Side-chain substitutions in a minibinder against a DUF1579 domain-containing protein

The starting design is a 92-residue helical minibinder that lays its third helix across strands and loops of the target, a DUF1579 domain-containing protein from Alphaproteobacteria.

Target sequence: MTRQQAMARLQWMHGVWSGPASGTNPDRSRYAITQTERIGPMLGGDILVVEGRGYRDDGSTGFNAFAAISFNEDSQTYEMRAYAMGNAGTFPLTVNDHGYVWQIPAGPGYVTYTSTFDGRTFREVGVFSMQGIPPQQMFEMNLTRRGDTDWPGAGAVQP

Starting binder: DEENEFEREYIRKLKELLKEMEELVDELKESAPDKEEAKKELKKYEEVIKEFKEEIKELENSGAGGFYAWFLMMFMYAFIDSMKDLIKKAKE

Here is the predicted structure of the unmutated complex.
Amino acid sequence: MTRQQAMARLQWMHGVWSGPASGTNPDRSRYAITQTERIGPMLGGDILVVEGRGYRDDGSTGFNAFAAISFNEDSQTYEMRAYAMGNAGTFPLTVNDHGYVWQIPAGPGYVTYTSTFDGRTFREVGVFSMQGIPPQQMFEMNLTRRGDTDWPGAGAVQP
Amino acid sequence: DEENEFEREYIRKLKELLKEMEELVDELKESAPDKEEAKKELKKYEEVIKEFKEEIKELENSGAGGFYAWFLMMFMYAFIDSMKDLIKKAKE
């Protein structure tokens, strides 16, 4: 699969999205926010940029993240390079007909994020797993598309 | 700087949770049934605690780990809950 073919499989992600999200904080309290995502191509489509912003009821922002999704032609694998909270990581991404799956390992455990799109709703569910513990959902979001990605209309900077 | 202060707070909390996990393992050893299955489960918890300890040390030495510290803390709380439940059942 060429890079262009691989990245075309994620075309459905392009756009500005918003919707409810909820989950569990580290102290095990629950939270509910409005999640927004701005997703679009850069570098001529070689990467897909994802900017996520979570908003509390009072309009303040909570967890915010930036990621770039790319495809390595040599290994034939997708990768997500993410930045949040002053740190960065690279995570394998598995694309399927209904969305994608990726994982964040941490110590003896990991969180599996499963993203799906059914033609209307962009849904992501995070489930943490650790040996000796039943899997537990810790995150969910359900987004609807609000419009096209609002990149500058002038396009790339000209020489 | 706020990111360094944020990271230090998470590292401190992770160390508190690690100490609680170690105390719970000691309590489980004193409350554990004599069955071989219980001994195998205890070893799994001890191995997991060793992994948490190593990860916390890595985060502390690198000075960069707020992202992973967030998830690590969540895993440690879940692990503590599992141990407390196991201890409760062992005392029945």
């Amino acid at each position: 699969m060429t890079r262009q073919q691989a990245m075309a499989r994620l075309q459905w992600m392009h756009g500005v999205w918003s919707g409810p999200a909820s989950g569990t904080n580290p102290d095990r309290s629950r939270y509910a926010i409005t999640q927004t995502e701005r997703i679009g191509p850069m570098l001529g489509g070689d990467i897909l940029v994802v900017e996520g912003r979570g908003y509390r009821d009072d309009g303040s922002t909570g967890f915010n993240a930036f990621a770039a999704i790319s495809f390595n032609e040599d290994s034939q694998t997708y990768e997500m390079r993410a930045y949040a909270m002053g740190n960065a990581g690279t995570f394998p991404l598995t694309v399927n007909d209904h969305g994608y799956v990726w994982q964040i390992p941490a110590g003896p455990g990991y969180v599996t994020y499963t993203s799906t799109f059914d033609g209307r709703t962009f849904r992501e569910v995070g489930v943490f797993s650790m040996q000796g513990i039943p899997p537990q959902q810790m995150f969910e979001m359900n987004l609807t598309r609000r419009g096209d990605t609002d990149w500058p209309g002038a396009g790339a900077v000209q020489p | 700087d706020e990111e360094n202060e944020f990271e230090r707070e998470y590292i401190r909390k992770l160390k508190e949770l690690l100490k609680e996990m170690e105390e719970l393992v000691d309590e489980l050893k004193e409350s554990a049934p004599d069955k071989e299955e219980a001994k195998k489960e205890l070893k799994k918890y001890e191995e997991v605690i060793k992994e948490f300890k190593e990860e916390i040390k890595e985060l502390e030495n690198s000075g960069a780990g707020g992202f992973y510290a967030w998830f690590l803390m969540m895993f440690m709380y879940a692990f503590i809950d599992s141990m407390k439940d196991l201890i409760k059942k062992a005392k029945e």

Helix 3 presents a largely hydrophobic face, including F67, W70, F71, M74, F75 and F79, while its D81 forms a salt bridge with target R28. Helix 2 rests against the target loop at G107 and P108. All structures and binding changes described here come from computation, and none has been checked by experiment.

The first step makes the binder substitutions Y45F and A64L. Y45 in helix 2 only grazes target G132, as loop residue A64 does target N87. The variant ranks about the same and is set aside. F45 has no lasting contact and L64 still only brushes N87, suggesting that both are too peripheral to matter much.

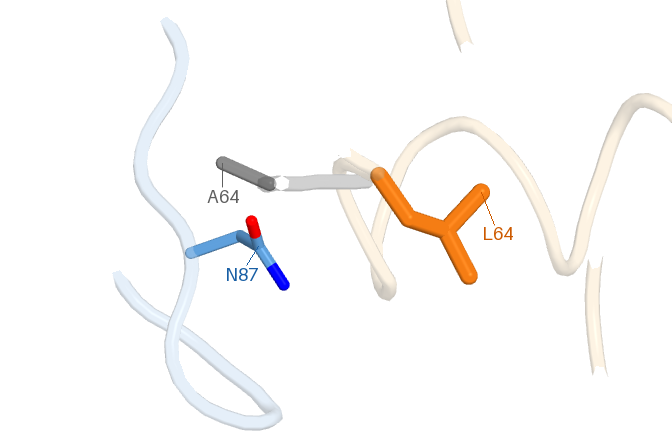
A64L beside target N87, with the old side chain gray, the new one orange and target residues blue. Each close-up shows one of several predicted models, with close polar atoms joined by dashes; a bond that most other predictions lack is treated as absent in the text.

Next come G66L and Y68D in helix 3. G66 lies at the fringe of target M85 and N87, and Y68 rests on target F91 and I104. Predicted affinity falls. No reliable bound arrangement emerges, so the cause is uncertain: aspartate may suit that hydrophobic patch poorly, or leucine may crowd the interface.

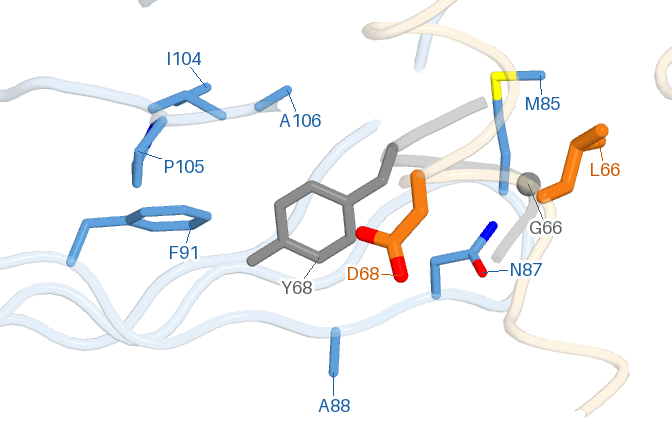
Y68D and G66L near target M85, N87, F91 and I104.

The third step pairs V48I in helix 2 with M74L in helix 3. V48 touches target P108, and M74 touches target P26 and M138. This design is predicted to bind more tightly and becomes the running best. Both new residues keep those partners, and binder W70 also reaches M138. A better hydrophobic fit is plausible, though neither substitution can be credited separately.

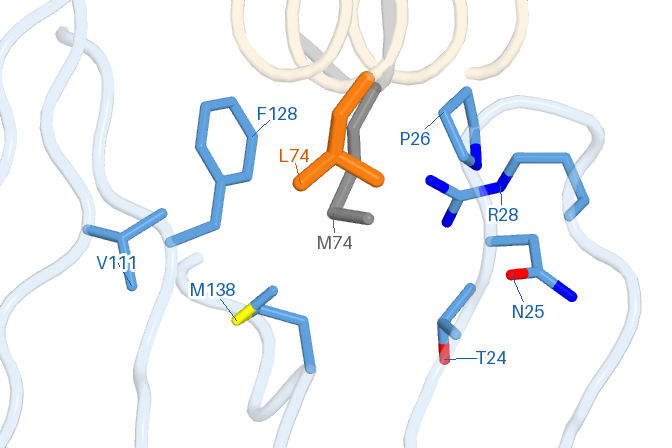
M74L among target T24, P26, F128 and M138.

On that background come E55F and F75M. E55 in helix 2 meets target G107, while F75 covers target A106, G109, Y110, V111 and F128. Predicted affinity rises sharply, and both substitutions are carried forward. F55 lies against A106 as well as G107, and M75 keeps the old partners except V111. Binder W70 gains a hydrogen bond to the backbone of target T24 and contacts with target N25 and Y31. The new ring may cover the loop better than glutamate, while flexible methionine may let helix 3 settle differently.

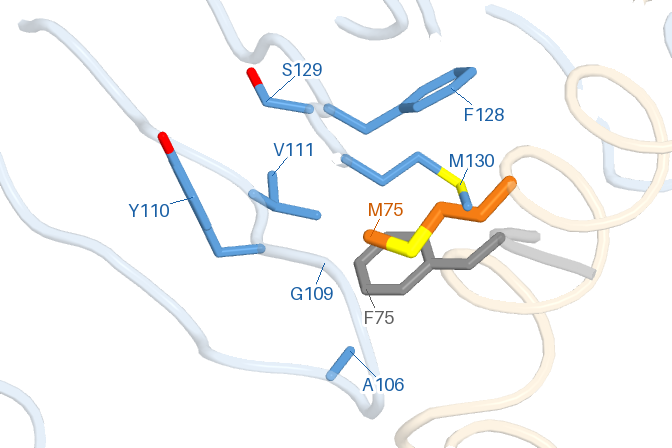
F75M beside target A106, G109, Y110, V111 and F128.

The fifth step tries I48V and F79H, where I48 contacts target P108 and F79 contacts target M130. The variant scores far below the running best and cannot be placed on the target with confidence. Valine was compatible with the starting interface, so suspicion falls on putting polar histidine beside methionine, although the pair does not separate the effects.

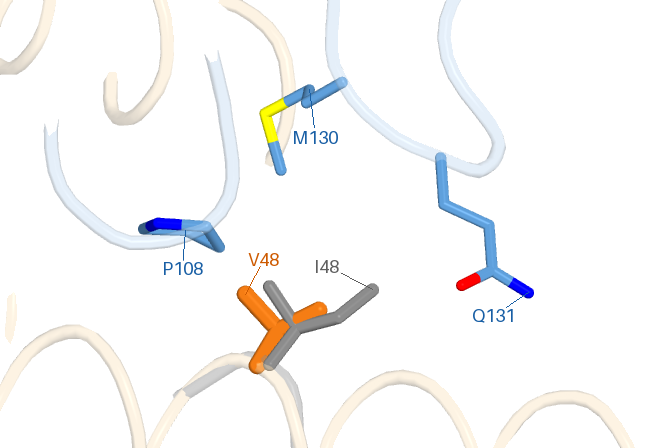
I48V, overlaid on the earlier design's pose, near target P108, M130 and Q131.

A78Y and D81R alter the later turns of helix 3, where A78 sits against target F128 and D81 pairs with target R28. The design is predicted to bind far more weakly. R81 puts a positive charge beside R28, probably turning attraction into repulsion. Y78 reaches target Q136 as well as F128, but its bulk may displace the helix, since binder W70 loses its hydrogen bond.

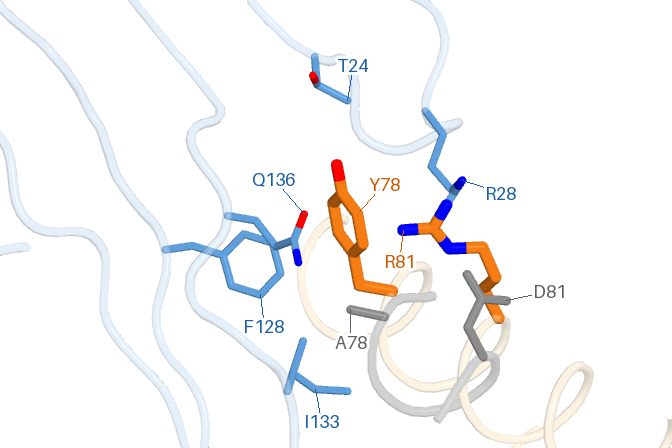
A78Y and D81R with target R28, F128, I133 and Q136.

The seventh step introduces F71P and A78P. In the running best, F71 lies on target I104, V111 and M138, and A78 on target F128. Predicted affinity falls steeply. P71 retains only V111, and P78 meets target I133 instead of F128. Proline lacks the amide hydrogen used in helical hydrogen bonding, so these substitutions probably distort the main binding helix.

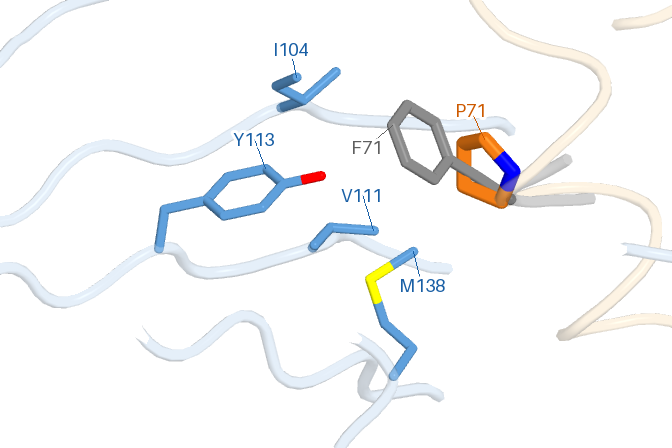
F71P facing target I104, V111, Y113 and M138.

F55R and W70Y follow. F55 covers target A106 and G107, while W70 bonds to the target T24 backbone and rests against target N25, P26 and Y31. The variant ranks far lower. R55 keeps only G107, and Y70 preserves the hydrogen bond and P26 but leaves N25 and Y31. Reduced packing at either site could be responsible, and keeping the hydrogen bond is evidently not enough.

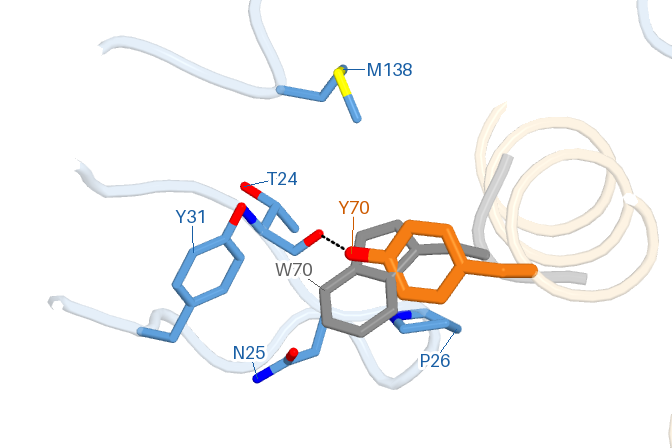
W70Y beside target T24, N25, P26 and Y31.

The ninth step combines I48K with G66L. I48 leans on target P108, and G66 just skims target M85. The pair is predicted to diminish binding greatly, and the modelled placement is too uncertain to read contacts from. Lysine brings charge to a nonpolar site, but G66L has now appeared in two losing variants and may itself be harmful.

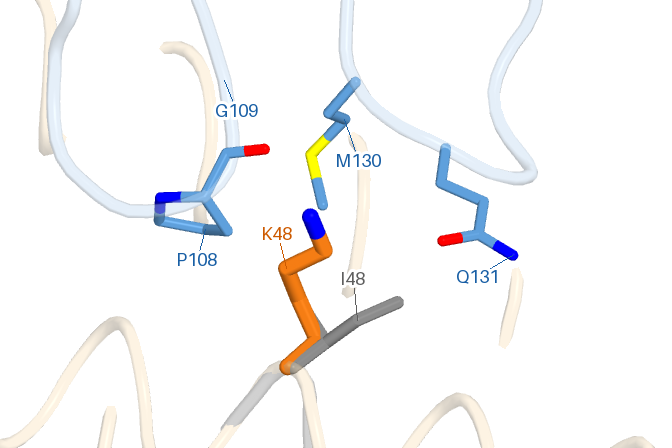
I48K, superimposed on the earlier design's pose, near target P108, G109 and M130.

M73L and A78V are modest substitutions in helix 3, at residues touching target P26 and F128 respectively. The result scores far below the running best. Both contacts survive, yet binder W70 loses its hydrogen bond and target Y31, and binder F71 loses target M138. Valine branches close to the backbone and may shift the helix, although leucine could also contribute. All three replacements of A78 have fared badly, each alongside another substitution.

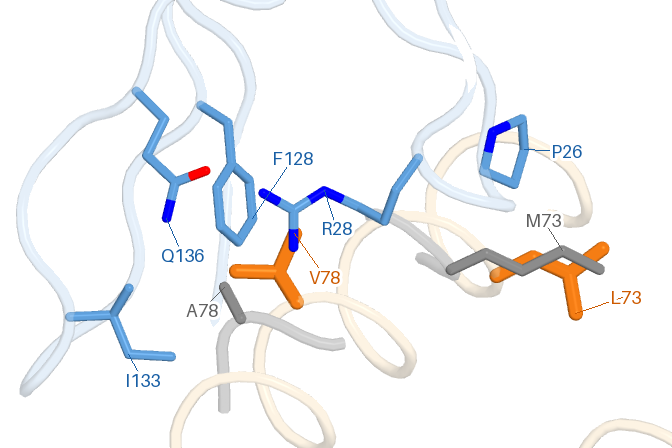
A78V and M73L near target P26, R28, F128 and I133.

The eleventh step makes I48M and M75F. I48 touches target P108, and M75 touches target A106, G109, Y110 and F128. Predicted affinity falls. M48 moves to target M130, and F75 adds target V111 and M130, but binder W70 again loses its hydrogen bond and target Y31. This mirrors the fourth step and suggests, without isolating it, that methionine at 75 helps seat W70. More local contact need not improve the whole interface.

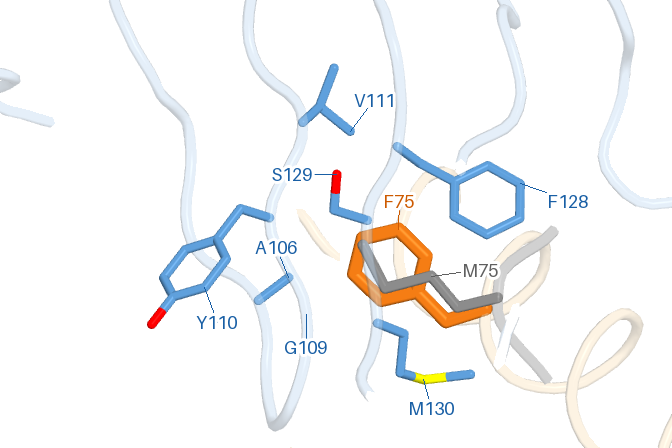
M75F among target A106, Y110, V111, F128 and M130.

Next are K44W and F71Y. K44 in helix 2 scarcely reaches target Q131, while F71 contacts target I104, V111 and M138. Predicted affinity is essentially unchanged, so the running best stands. W44 lies against target Q131 and G132, and Y71 adds a hydrogen bond to target Y113. Lost contacts with target F91 and A106 elsewhere, or the cost of taking a hydroxyl out of water, may offset these gains.

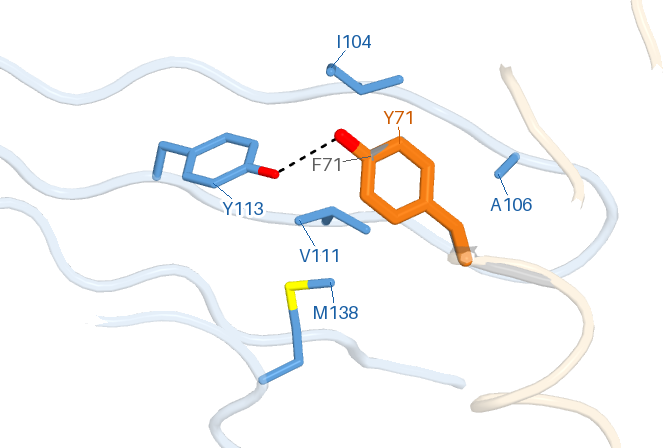
F71Y with target I104, V111, Y113 and M138.

The thirteenth step brings Y45W and F71V. Y45 has no persistent target partner, and F71 again starts on target I104, V111 and M138. The design ranks higher and becomes the running best. W45 makes no stable contact either, and V71 gives up I104, but binder L74, M75 and A78 gain target P26, M130 and I133 respectively. A smaller residue at 71 that, unlike proline, preserves backbone hydrogen bonding may let the helix settle closer. The contacts do not explain any contribution from W45.

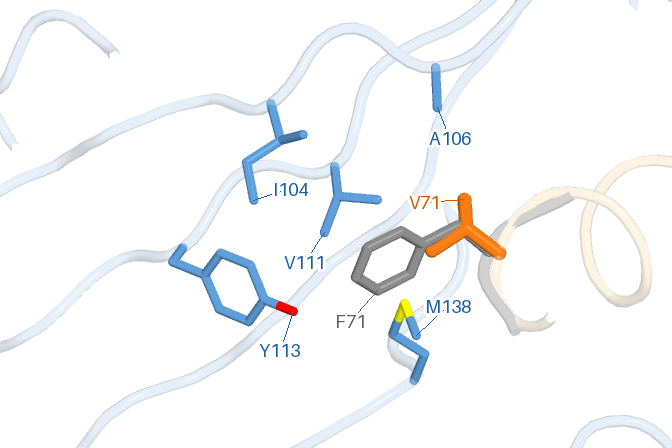
F71V facing target I104, V111, Y113 and M138.

I48R and W70N are tried on this new background. I48 now touches target P108 and M130, and W70 spans target T24, N25, P26, Y31 and M85. The variant is predicted to bind much more weakly. R48 keeps its partners, but N70 holds only P26 and lacks the hydrogen bond to T24. Losing the broad indole ring is a likely cause, perhaps compounded by charge between nonpolar residues at 48.

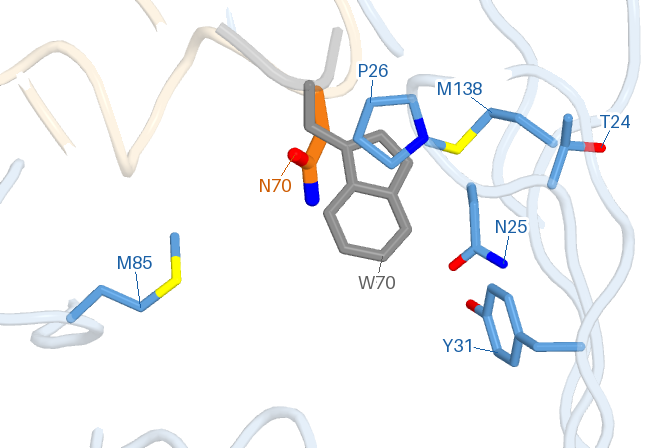
W70N beside target T24, N25, P26, Y31 and M85.

The fifteenth step pairs W70E with F79L, replacing the same tryptophan and a phenylalanine that contacts target M130 and I133. The design ranks lower. L79 retains both partners, whereas E70 keeps only target P26, which again points to the loss of tryptophan.

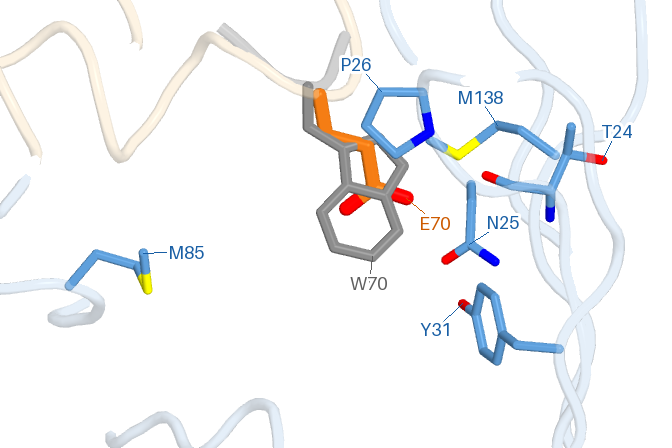
W70E amid target T24, N25, P26, Y31 and M85.

F79L is then combined with E92Q. F79 starts on target M130 and I133, and E92, at the binder's C terminus, has no regular contact. The variant scores level with the running best and is not kept. L79 touches I133 alone, and Q92 stays free of the target. Leucine thus appears adequate at 79, implying that W70E caused the preceding drop.

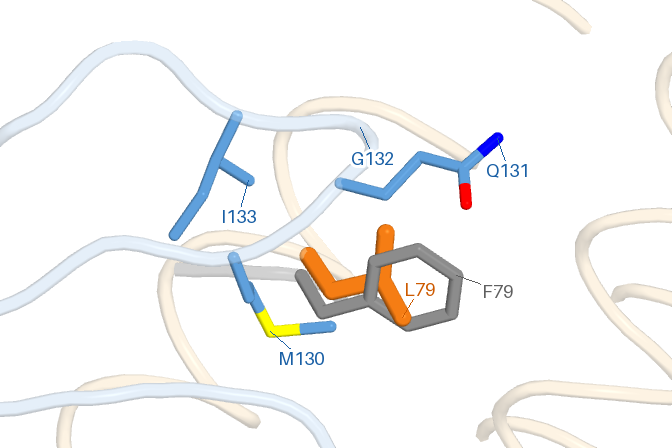
F79L beside target M130, Q131, G132 and I133.

The best design overall is that of the thirteenth step, carrying Y45W, V48I, E55F, F71V, M74L and F75M. It ranks far higher than the start, and its interface is predicted with confidence.

Final binder: DEENEFEREYIRKLKELLKEMEELVDELKESAPDKEEAKKELKKWEEIIKEFKEFIKELENSGAGGFYAWVLMLMMYAFIDSMKDLIKKAKE

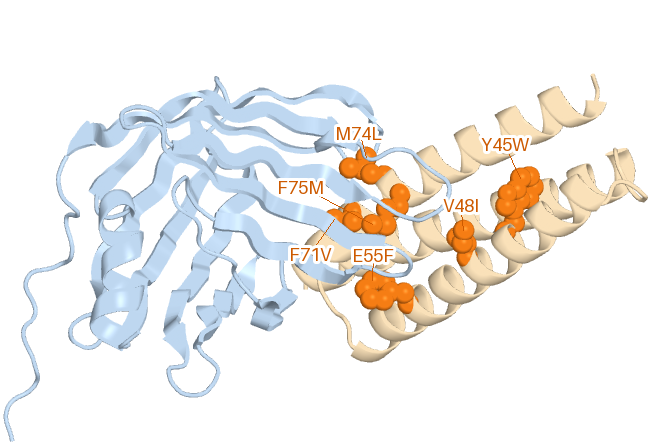
The final complex, with the target pale blue, the binder pale orange and side chains that differ from the start as orange spheres.

Against this target, the predictions favor an intact, largely hydrophobic helix 3 with tryptophan at 70, covering target T24 to P26 and Y31 and bonding to the T24 backbone. Along the target surface formed by V111, F128 and M138, they favor moderately sized side chains, namely binder V71, L74 and M75, though each arrived with a second substitution. Position 79 accepts phenylalanine or leucine, and an acidic residue at 81 complements target R28. From helix 2, nonpolar I48 and F55 cover target A106 to P108. The predictions also favor keeping binder G66 and A78 small and retaining Y68 and M73. With the caution that paired substitutions require, they argue against proline in helix 3, replacing W70, histidine at 79, charge at 48, 55 or 68, and a positive residue facing target R28.